A binder for this site on a DUF6262 family protein from Aminobacterium had to solve a problem of mixed chemistry. Glutamates, lysines and an arginine lay among leucines and alanines on the target's helices, beside a short loop. Charged groups are costly to strip of water, whereas nonpolar ones gain from burial, and a single nanobody face had to accommodate both.

The target sequence: MGDKQTTKKEKIELIQAVQEALKELKTSQQHIDFKAVSQKLGIARSTLYRNPIVREEITAAREASRATSTSLSELQEEIRHLKERVQKLEELSRQWEP

The starting nanobody: QVQLVESGGGLVQPGGSLRLSCAASGITDGIFAMGWYRQAPGKQRELVARSVAFVSTDYADSVKGRFTISRDNDKSTVYLQMNSLKPEDTAVYYCNITYFSADTDDFESSWGQGTQVTVSS

Predicted starting complex, target first:
């Protein structure tokens, strides 16, 4: 049973590097996924997938970004739809009140 | 297999400059950490510079402001720019690269064979 204490430092550093890369992607409003993090760090996506802590952090950040974007898009569409309905009701009201 | 080939050492006068190169082959998952170490005769190997992207770049106090570590990912090459060289910088310089190995499912490091830097007063 070998002692791998030297690799513990690198695993911690990988987590830190991913956290910092995610911060940059968020503040720059860039797309968040494994490819983007891989490109910023200069390491393969497979390395990110194999670390469960890193994998979860990237996955969570990606889902949070998608949920925010989806929620905004849904609200914008609802606003557009409501504006169309108001315009139609105003036209009908004018027809009944000549 | 990962192999490192160091170059750029030599004899230089005090105040001069050298640029060390460390070309890596066999790295499939990219370079995670890069470093330069040195060992003078009769002394222990010491850290000169180590860099992990987005985390840290550390220099030995004796070389801060004079040495710069860098890399070219397209060439899988690590550099050490050494300016304002002093006789105390005389040593064998070793490149160390840390990368992820799919074979072992873990981080591994590889060392170069070393390049001599001699600064004569």
């Amino acid at each position: 049973m070998g002692d791998k204490q030297t690799t513990k430092k690198e695993k911690i550093e990988l987590i830190q590097a991913v956290q910092e890369a995610l911060k940059e992607l968020k503040t720059s409003q860039q797309h968040i996924d494994f490819k983007a993090v891989s490109q910023k760090l200069g390491i393969a996506r497979s390395t990110l997938y194999r670390n469960p802590i890193v994998r979860e952090e990237i996955t969570a950040a990606r889902e949070a970004s998608r949920a925010t974007s989806t929620s905004l898009s849904e609200l914008q569409e609802e606003i557009r739809h409501l504006k169309e309905r108001v315009q139609k009701l105003e036209e009908l009201s004018r027809q009944w009140e000549p | 297999q990962v192999q490192l080939v160091e170059s750029g050492g030599g004899l230089v006068q005090p105040g001069g400059s050298l640029r060390l190169s460390c070309a890596a082959s066999g790295i499939t998952d990219g370079i995670f950490a890069m470093g330069w170490y040195r060992q003078a005769p009769g002394k222990q190997r010491e850290l000169v510079a180590r860099s992990v992207a987005f985390v840290s770049t550390d220099y030995a106090d004796s070389v801060k402001g004079r040495f710069t570590i860098s890399r070219d990912n397209d060439k899988s090459t690590v550099y050490l720019q050494m300016n304002s060289l002093k006789p105390e910088d005389t040593a064998v310089y070793y490149c160390n690269i840390t990368y992820f190995s799919a074979d072992t499912d873990d981080f591994e490091s590889s060392w170069g064979q070393g390049t001599q830097v001699t600064v004569s007063s």

Residues are numbered sequentially along each chain, not by an antibody scheme. All structures and binding effects here were computed rather than measured, and may be mistaken.

In the starting model, the binder's CDR1 met the target's loop, CDR2 lay along the helix bearing the target's Glu13 and Ala17, and CDR3 reached the target's Glu10 and Arg50. The binder's own Arg50 formed salt bridges with the target's Glu10 and Glu13. Each trial altered the best design so far and was compared with it.

The first trial put glutamine in place of Ile31 in CDR1, and predicted affinity stood below that of the starting design. Isoleucine had only grazed the target's Gly42 and Ile43, yet the variant could not be placed reliably. Such slight contact did not explain the loss.

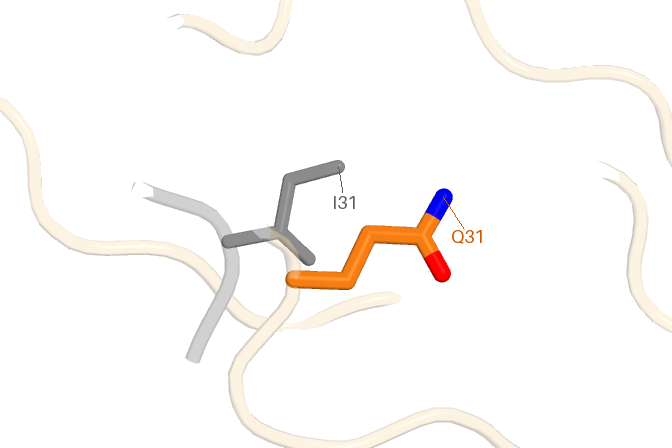
Glutamine in place of Ile31, with the old side chain gray and the new one orange; target residues, blue in close-ups, are too distant to appear here. Only one of the repeated predictions is pictured each time, with dashes for its possible hydrogen bonds; the text goes by what most predictions agree on, which may be fewer bonds.

With tyrosines in place of Ile31 and of Phe54 in CDR2, the prediction was for much weaker binding. Phe54 had rested against the target's Ala17, Ala21 and Leu41, flanked by Glu20, Glu24 and Lys40. A hydroxyl might have been hard to bury there, but the binding geometry was uncertain and either substitution could have been responsible.

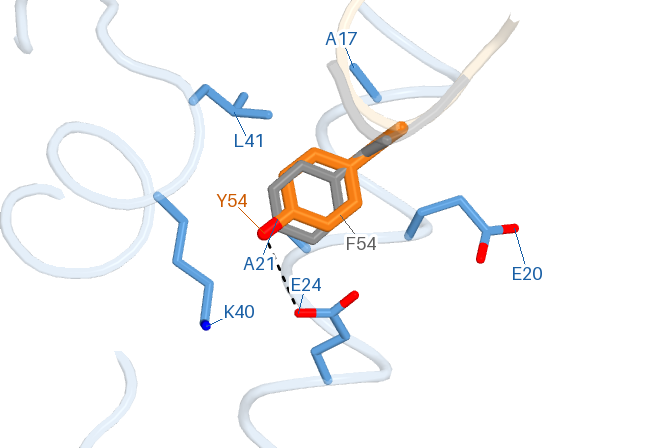
Tyrosine in place of Phe54, with the target's Ala17, Ala21 and Leu41.

Under threonine in place of Asp29 in CDR1 and tyrosine in place of Asp105 in CDR3, modelled binding was better. Thr29 kept both the contact and the backbone-to-backbone hydrogen bond with the target's Ala44. Tyr105 lay against the target's Arg50, where aspartate had made a salt bridge. An aromatic ring can pair with arginine at less cost in desolvation, although the gain could not be assigned to either substitution alone. Both were carried forward.

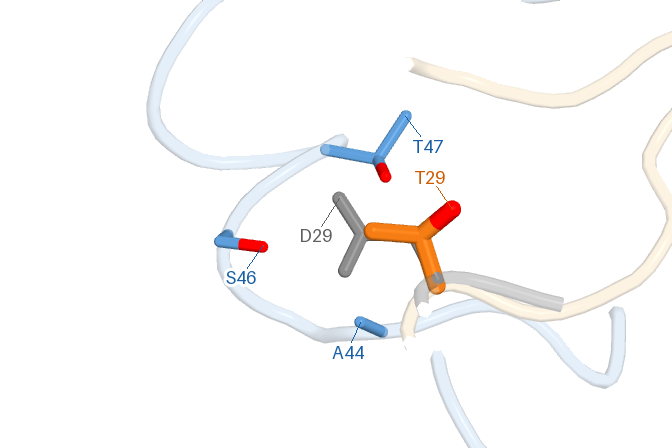
Threonine in place of Asp29, with the target's Ala44, Ser46 and Thr47.

The variant with glutamate in place of Phe54 and asparagine in place of Asp106 in CDR3 was predicted to be strongly affinity-lowering. Asp106 had touched the target's Thr7. No dependable complex emerged, but a carboxylate at 54 would plausibly have suited neither the nonpolar patch nor the target's neighboring Glu20 and Glu24.

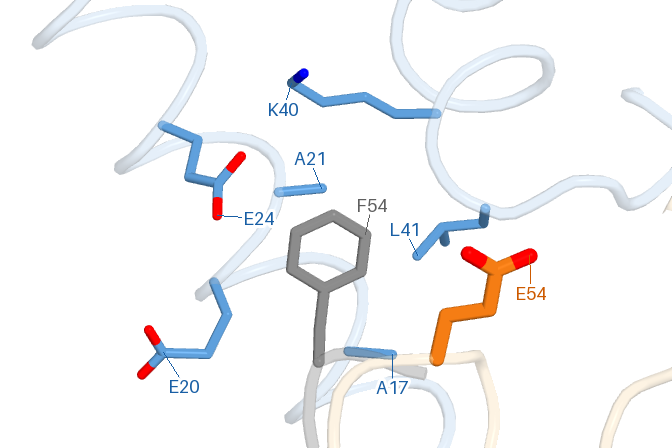
Glutamate in place of Phe54, laid onto the earlier pose, with the target's Glu20, Glu24 and Leu41.

After isoleucine went in place of Tyr105 and arginine in place of Phe107 in CDR3, computed affinity fell far below that of the best design so far. Phe107 had covered the target's Leu14 and lain against Glu10 and Lys11. The new arrangement was unresolved, and the removal of either ring could have mattered.

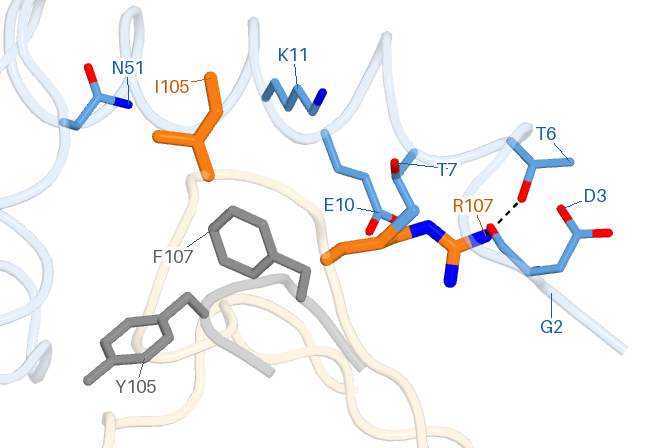
Arginine in place of Phe107 and isoleucine in place of Tyr105, with the target's Thr7, Glu10, Lys11 and Asn51.

Isoleucine in place of Phe54, tried alone, was expected to weaken binding. It still met the target's Glu20, Ala21, Lys40 and Leu41 but missed Ala17 and Glu24. Elsewhere the binder's Val55 lost the target's Glu13, while the binder's Phe32 gained the target's Ile43. Nonpolar character apparently preserved the complex, but a smaller, branched side chain seemed to fill the site less well than a ring.

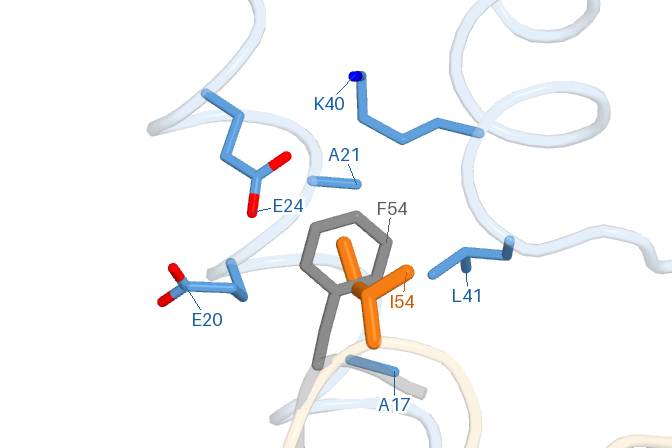
Isoleucine in place of Phe54, with the target's Ala17, Glu20, Ala21 and Leu41.

With phenylalanine in place of Tyr105, predicted binding was essentially unaffected. Either ring lay against the target's Arg50, suggesting that the hydroxyl contributed little. Tyrosine was retained.

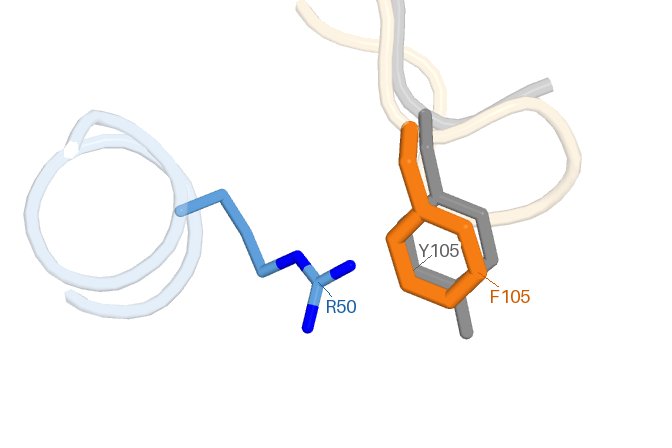
Phenylalanine in place of Tyr105, with the target's Arg50.

Valine in place of Thr29, together with tyrosine in place of Phe107, was computed to lower affinity sharply. One substitution removed a hydroxyl beside the target's Ala44, and the other added one to the ring that had covered the target's Leu14. Without a trustworthy model of the complex, their effects could not be separated.

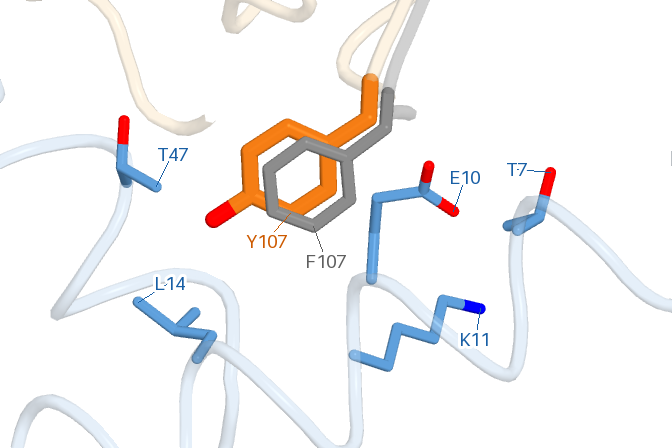
Tyrosine in place of Phe107, laid onto the earlier pose, with the target's Glu10, Lys11 and Leu14.

Tyrosines in place of Val52 and Phe54, both in CDR2, left predicted affinity far beneath that of the best design so far. Val52 had touched the target's Glu13. The variant's position was uncertain, though a bulky ring at 52 might have crowded that helix, in addition to any cost of the hydroxyl at 54.

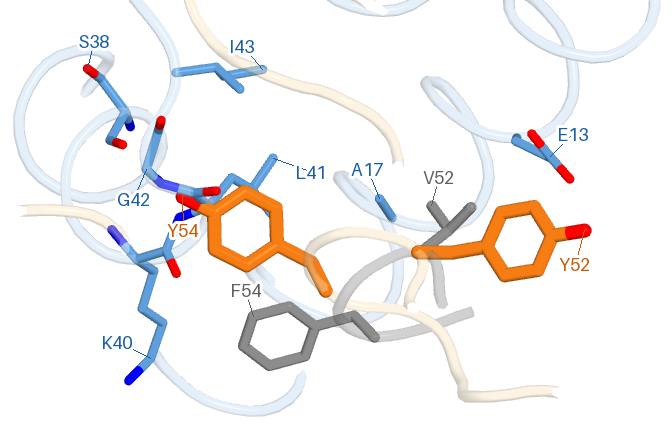
Tyrosines in place of Val52 and Phe54, laid onto the earlier pose, with the target's Glu13, Ala17, Lys40 and Leu41.

Serine in place of Thr29 and threonine in place of Val52 would, on the prediction, have made binding much weaker. Each removed a methyl group, from residues that had met the target's Ala44 and Glu13 respectively. No firm placement was found, and the old contacts hardly explained so large an effect.

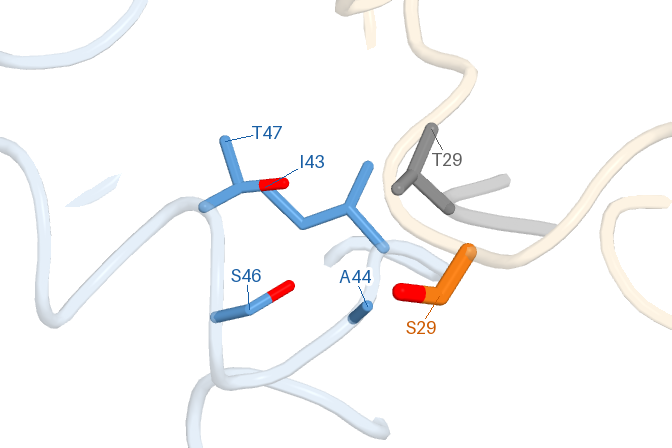
Serine in place of Thr29, laid onto the earlier pose, with the target's Ile43, Ala44 and Thr47.

Under glutamate in place of Tyr105 and tyrosine in place of Phe107, modelled binding was far worse. Glutamate might in principle have restored a salt bridge to the target's Arg50, but no reliable structure showed one. Tyrosine at 107 had now appeared twice with large predicted losses, which made it suspect without isolating it.

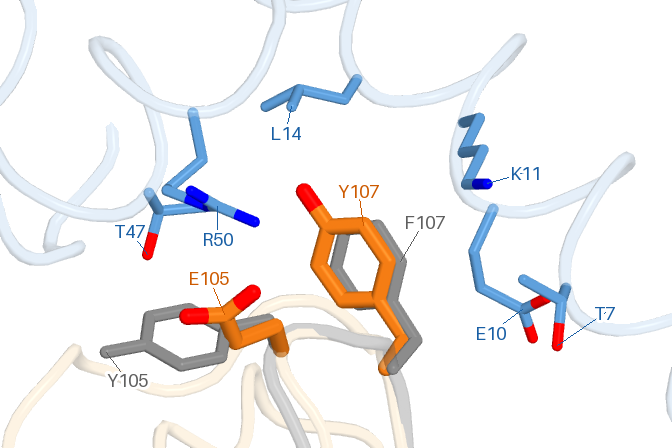
Glutamate in place of Tyr105 and tyrosine in place of Phe107, laid onto the earlier pose, with the target's Glu10, Leu14 and Arg50.

The pairing of phenylalanine in place of Thr29 with glycine in place of Phe54 was predicted to be severely affinity-lowering. It added bulk beside the target's Ala44 and removed the whole side chain that had covered the target's Ala21 and Leu41. The vacated patch was a plausible cause, although the complex was too uncertain to tell.

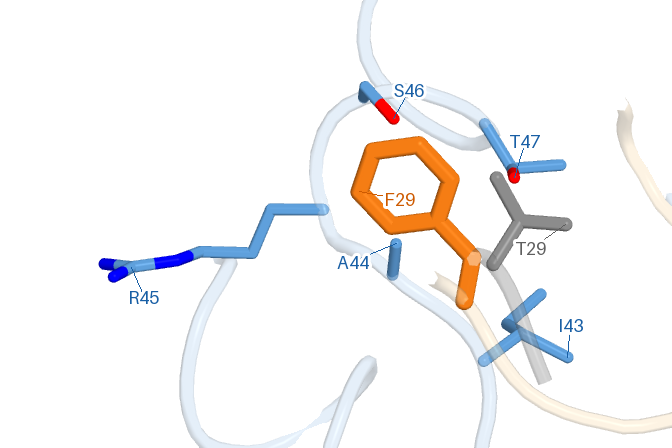
Phenylalanine in place of Thr29, laid onto the earlier pose, with the target's Ala44, Arg45 and Thr47.

Computed affinity with leucine alone in place of Phe107 stood far below that of the best design so far. The fit against the target's Glu10, Lys11 and Leu14 gave way to no well-defined arrangement. Since leucine is also nonpolar, the position seemed to need the breadth or flatness of the phenyl ring.

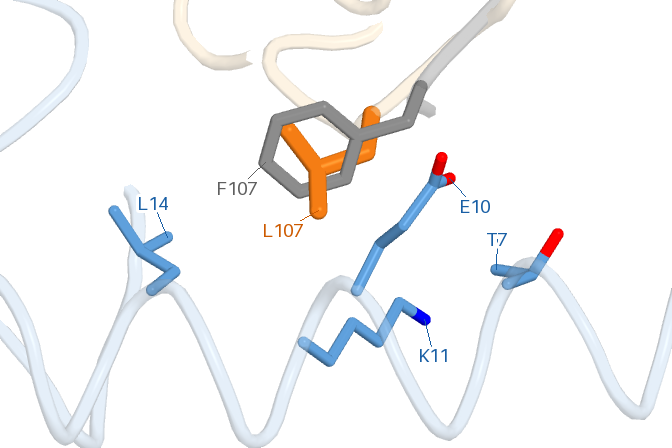
Leucine in place of Phe107, with the target's Glu10, Lys11 and Leu14.

Leucine in place of Val55 in CDR2 was predicted to strengthen binding. Like valine, it met the target's Glu13, Gln16 and Ala17, while the binder's Val52 lost contact with Glu13 and its Phe54 with Ala17. The longer side chain may have covered this stretch of helix more snugly, though it found no new partner. Leu55 was carried forward.

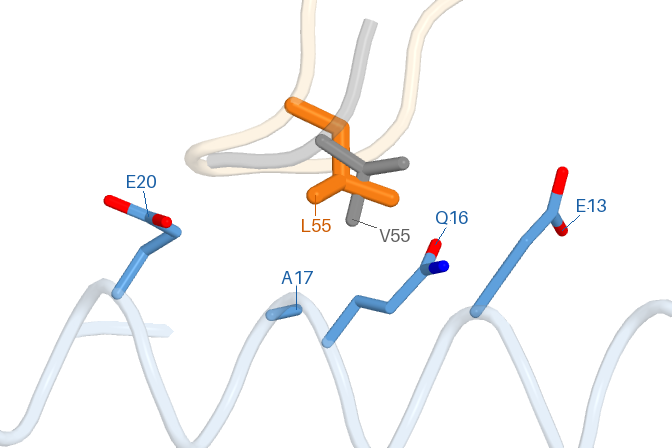
Leucine in place of Val55, with the target's Glu13, Gln16, Ala17 and Glu20.

With serine in place of Phe54 and threonine in place of Leu55, expected binding was much worse. Small polar groups replaced adjacent nonpolar side chains that had spanned the target's helix from Glu13 to Glu24. The variant could not be positioned with confidence, plausibly because so much nonpolar surface was gone.

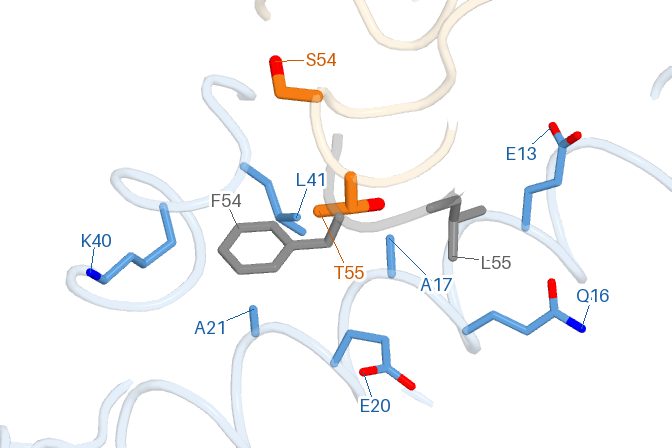
Serine in place of Phe54 and threonine in place of Leu55, laid onto the earlier pose, with the target's Glu13, Ala17, Ala21 and Leu41.

The variant with glutamate in place of Ile31 and valine in place of Phe100 in CDR3 was predicted to be affinity-enhancing. Glu31, like isoleucine, only brushed the target's Gly42 and Ile43. Val100 kept the target's Thr47 but no longer reached its Arg50. The binder's Thr29, Asp106 and Phe107 also lost packing against the target's Ala44, Thr7 and Thr47 respectively. These losses did not explain the gain, and neither substitution was tested alone. Both were carried forward.

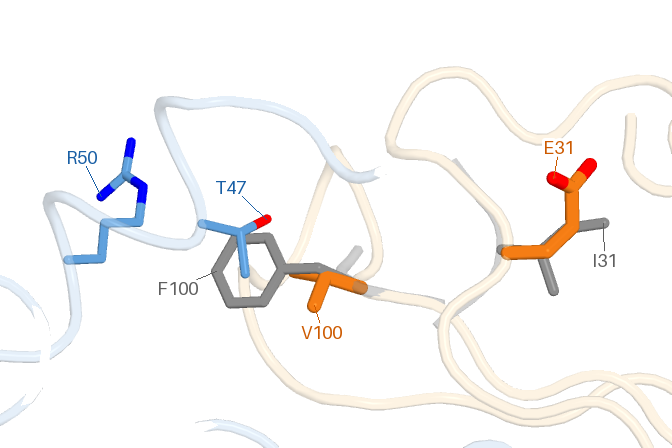
Valine in place of Phe100 and glutamate in place of Ile31, with the target's Thr47 and Arg50.

Tyrosines in place of Phe54 and of Glu108 in CDR3 put predicted affinity far below that of the best design so far, and left the binding geometry in doubt. Glu108 had made no steady contact, so suspicion fell on the hydroxyl near the target's Ala21 and Leu41. Every variant with Tyr54 had fared poorly, although each carried a second substitution.

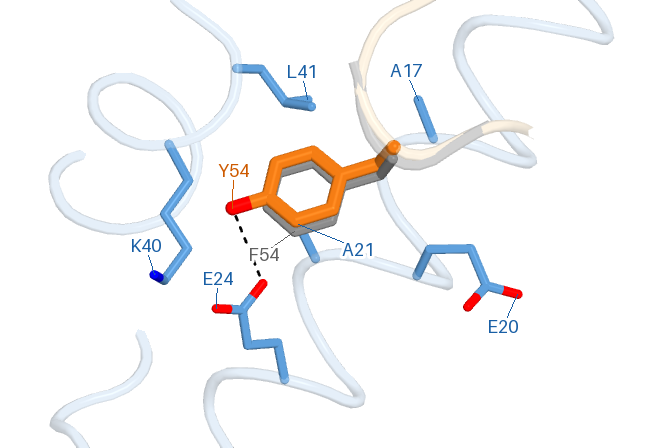
Tyrosine in place of Phe54, with the target's Glu20, Ala21, Lys40 and Leu41.

The best design overall carried Thr29, Glu31, Leu55, Val100 and Tyr105. It was predicted to bind far better than the starting nanobody, with moderate confidence in the modelled interface.

Its sequence: QVQLVESGGGLVQPGGSLRLSCAASGITTGEFAMGWYRQAPGKQRELVARSVAFLSTDYADSVKGRFTISRDNDKSTVYLQMNSLKPEDTAVYYCNITYVSADTYDFESSWGQGTQVTVSS

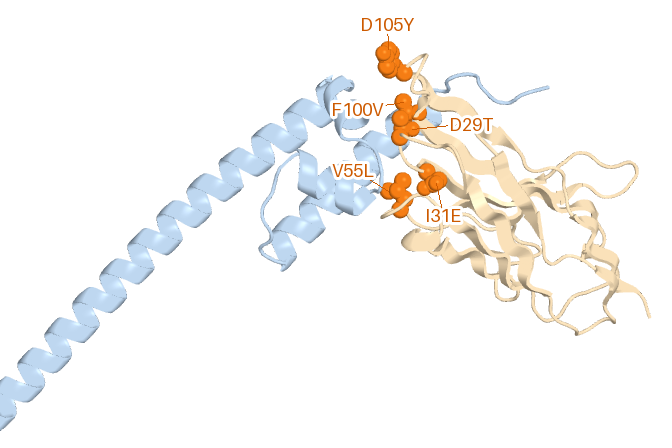
The final complex, with the target pale blue, the binder pale orange and the side chains that differ from the start as orange spheres.

The predictions favored a binder resting on phenyl rings, with Phe54 against the target's Ala21 and Leu41, and Phe107 against its Leu14, Glu10 and Lys11. They preferred leucine to valine at binder position 55, and accepted tyrosine or phenylalanine at 105 beside the target's Arg50. Thr29 supplied a backbone hydrogen bond to the target's Ala44 and Val100 met its Thr47, though neither side chain's merit was isolated. The binder's Phe32, Arg50 and Thr98, gathered around the target's Glu10, were never varied. The clearest things to avoid were aliphatic replacements for the rings at 54 and 107. Polar or charged groups there, even tyrosine's hydroxyl, were also disfavored, on the less direct evidence of paired substitutions.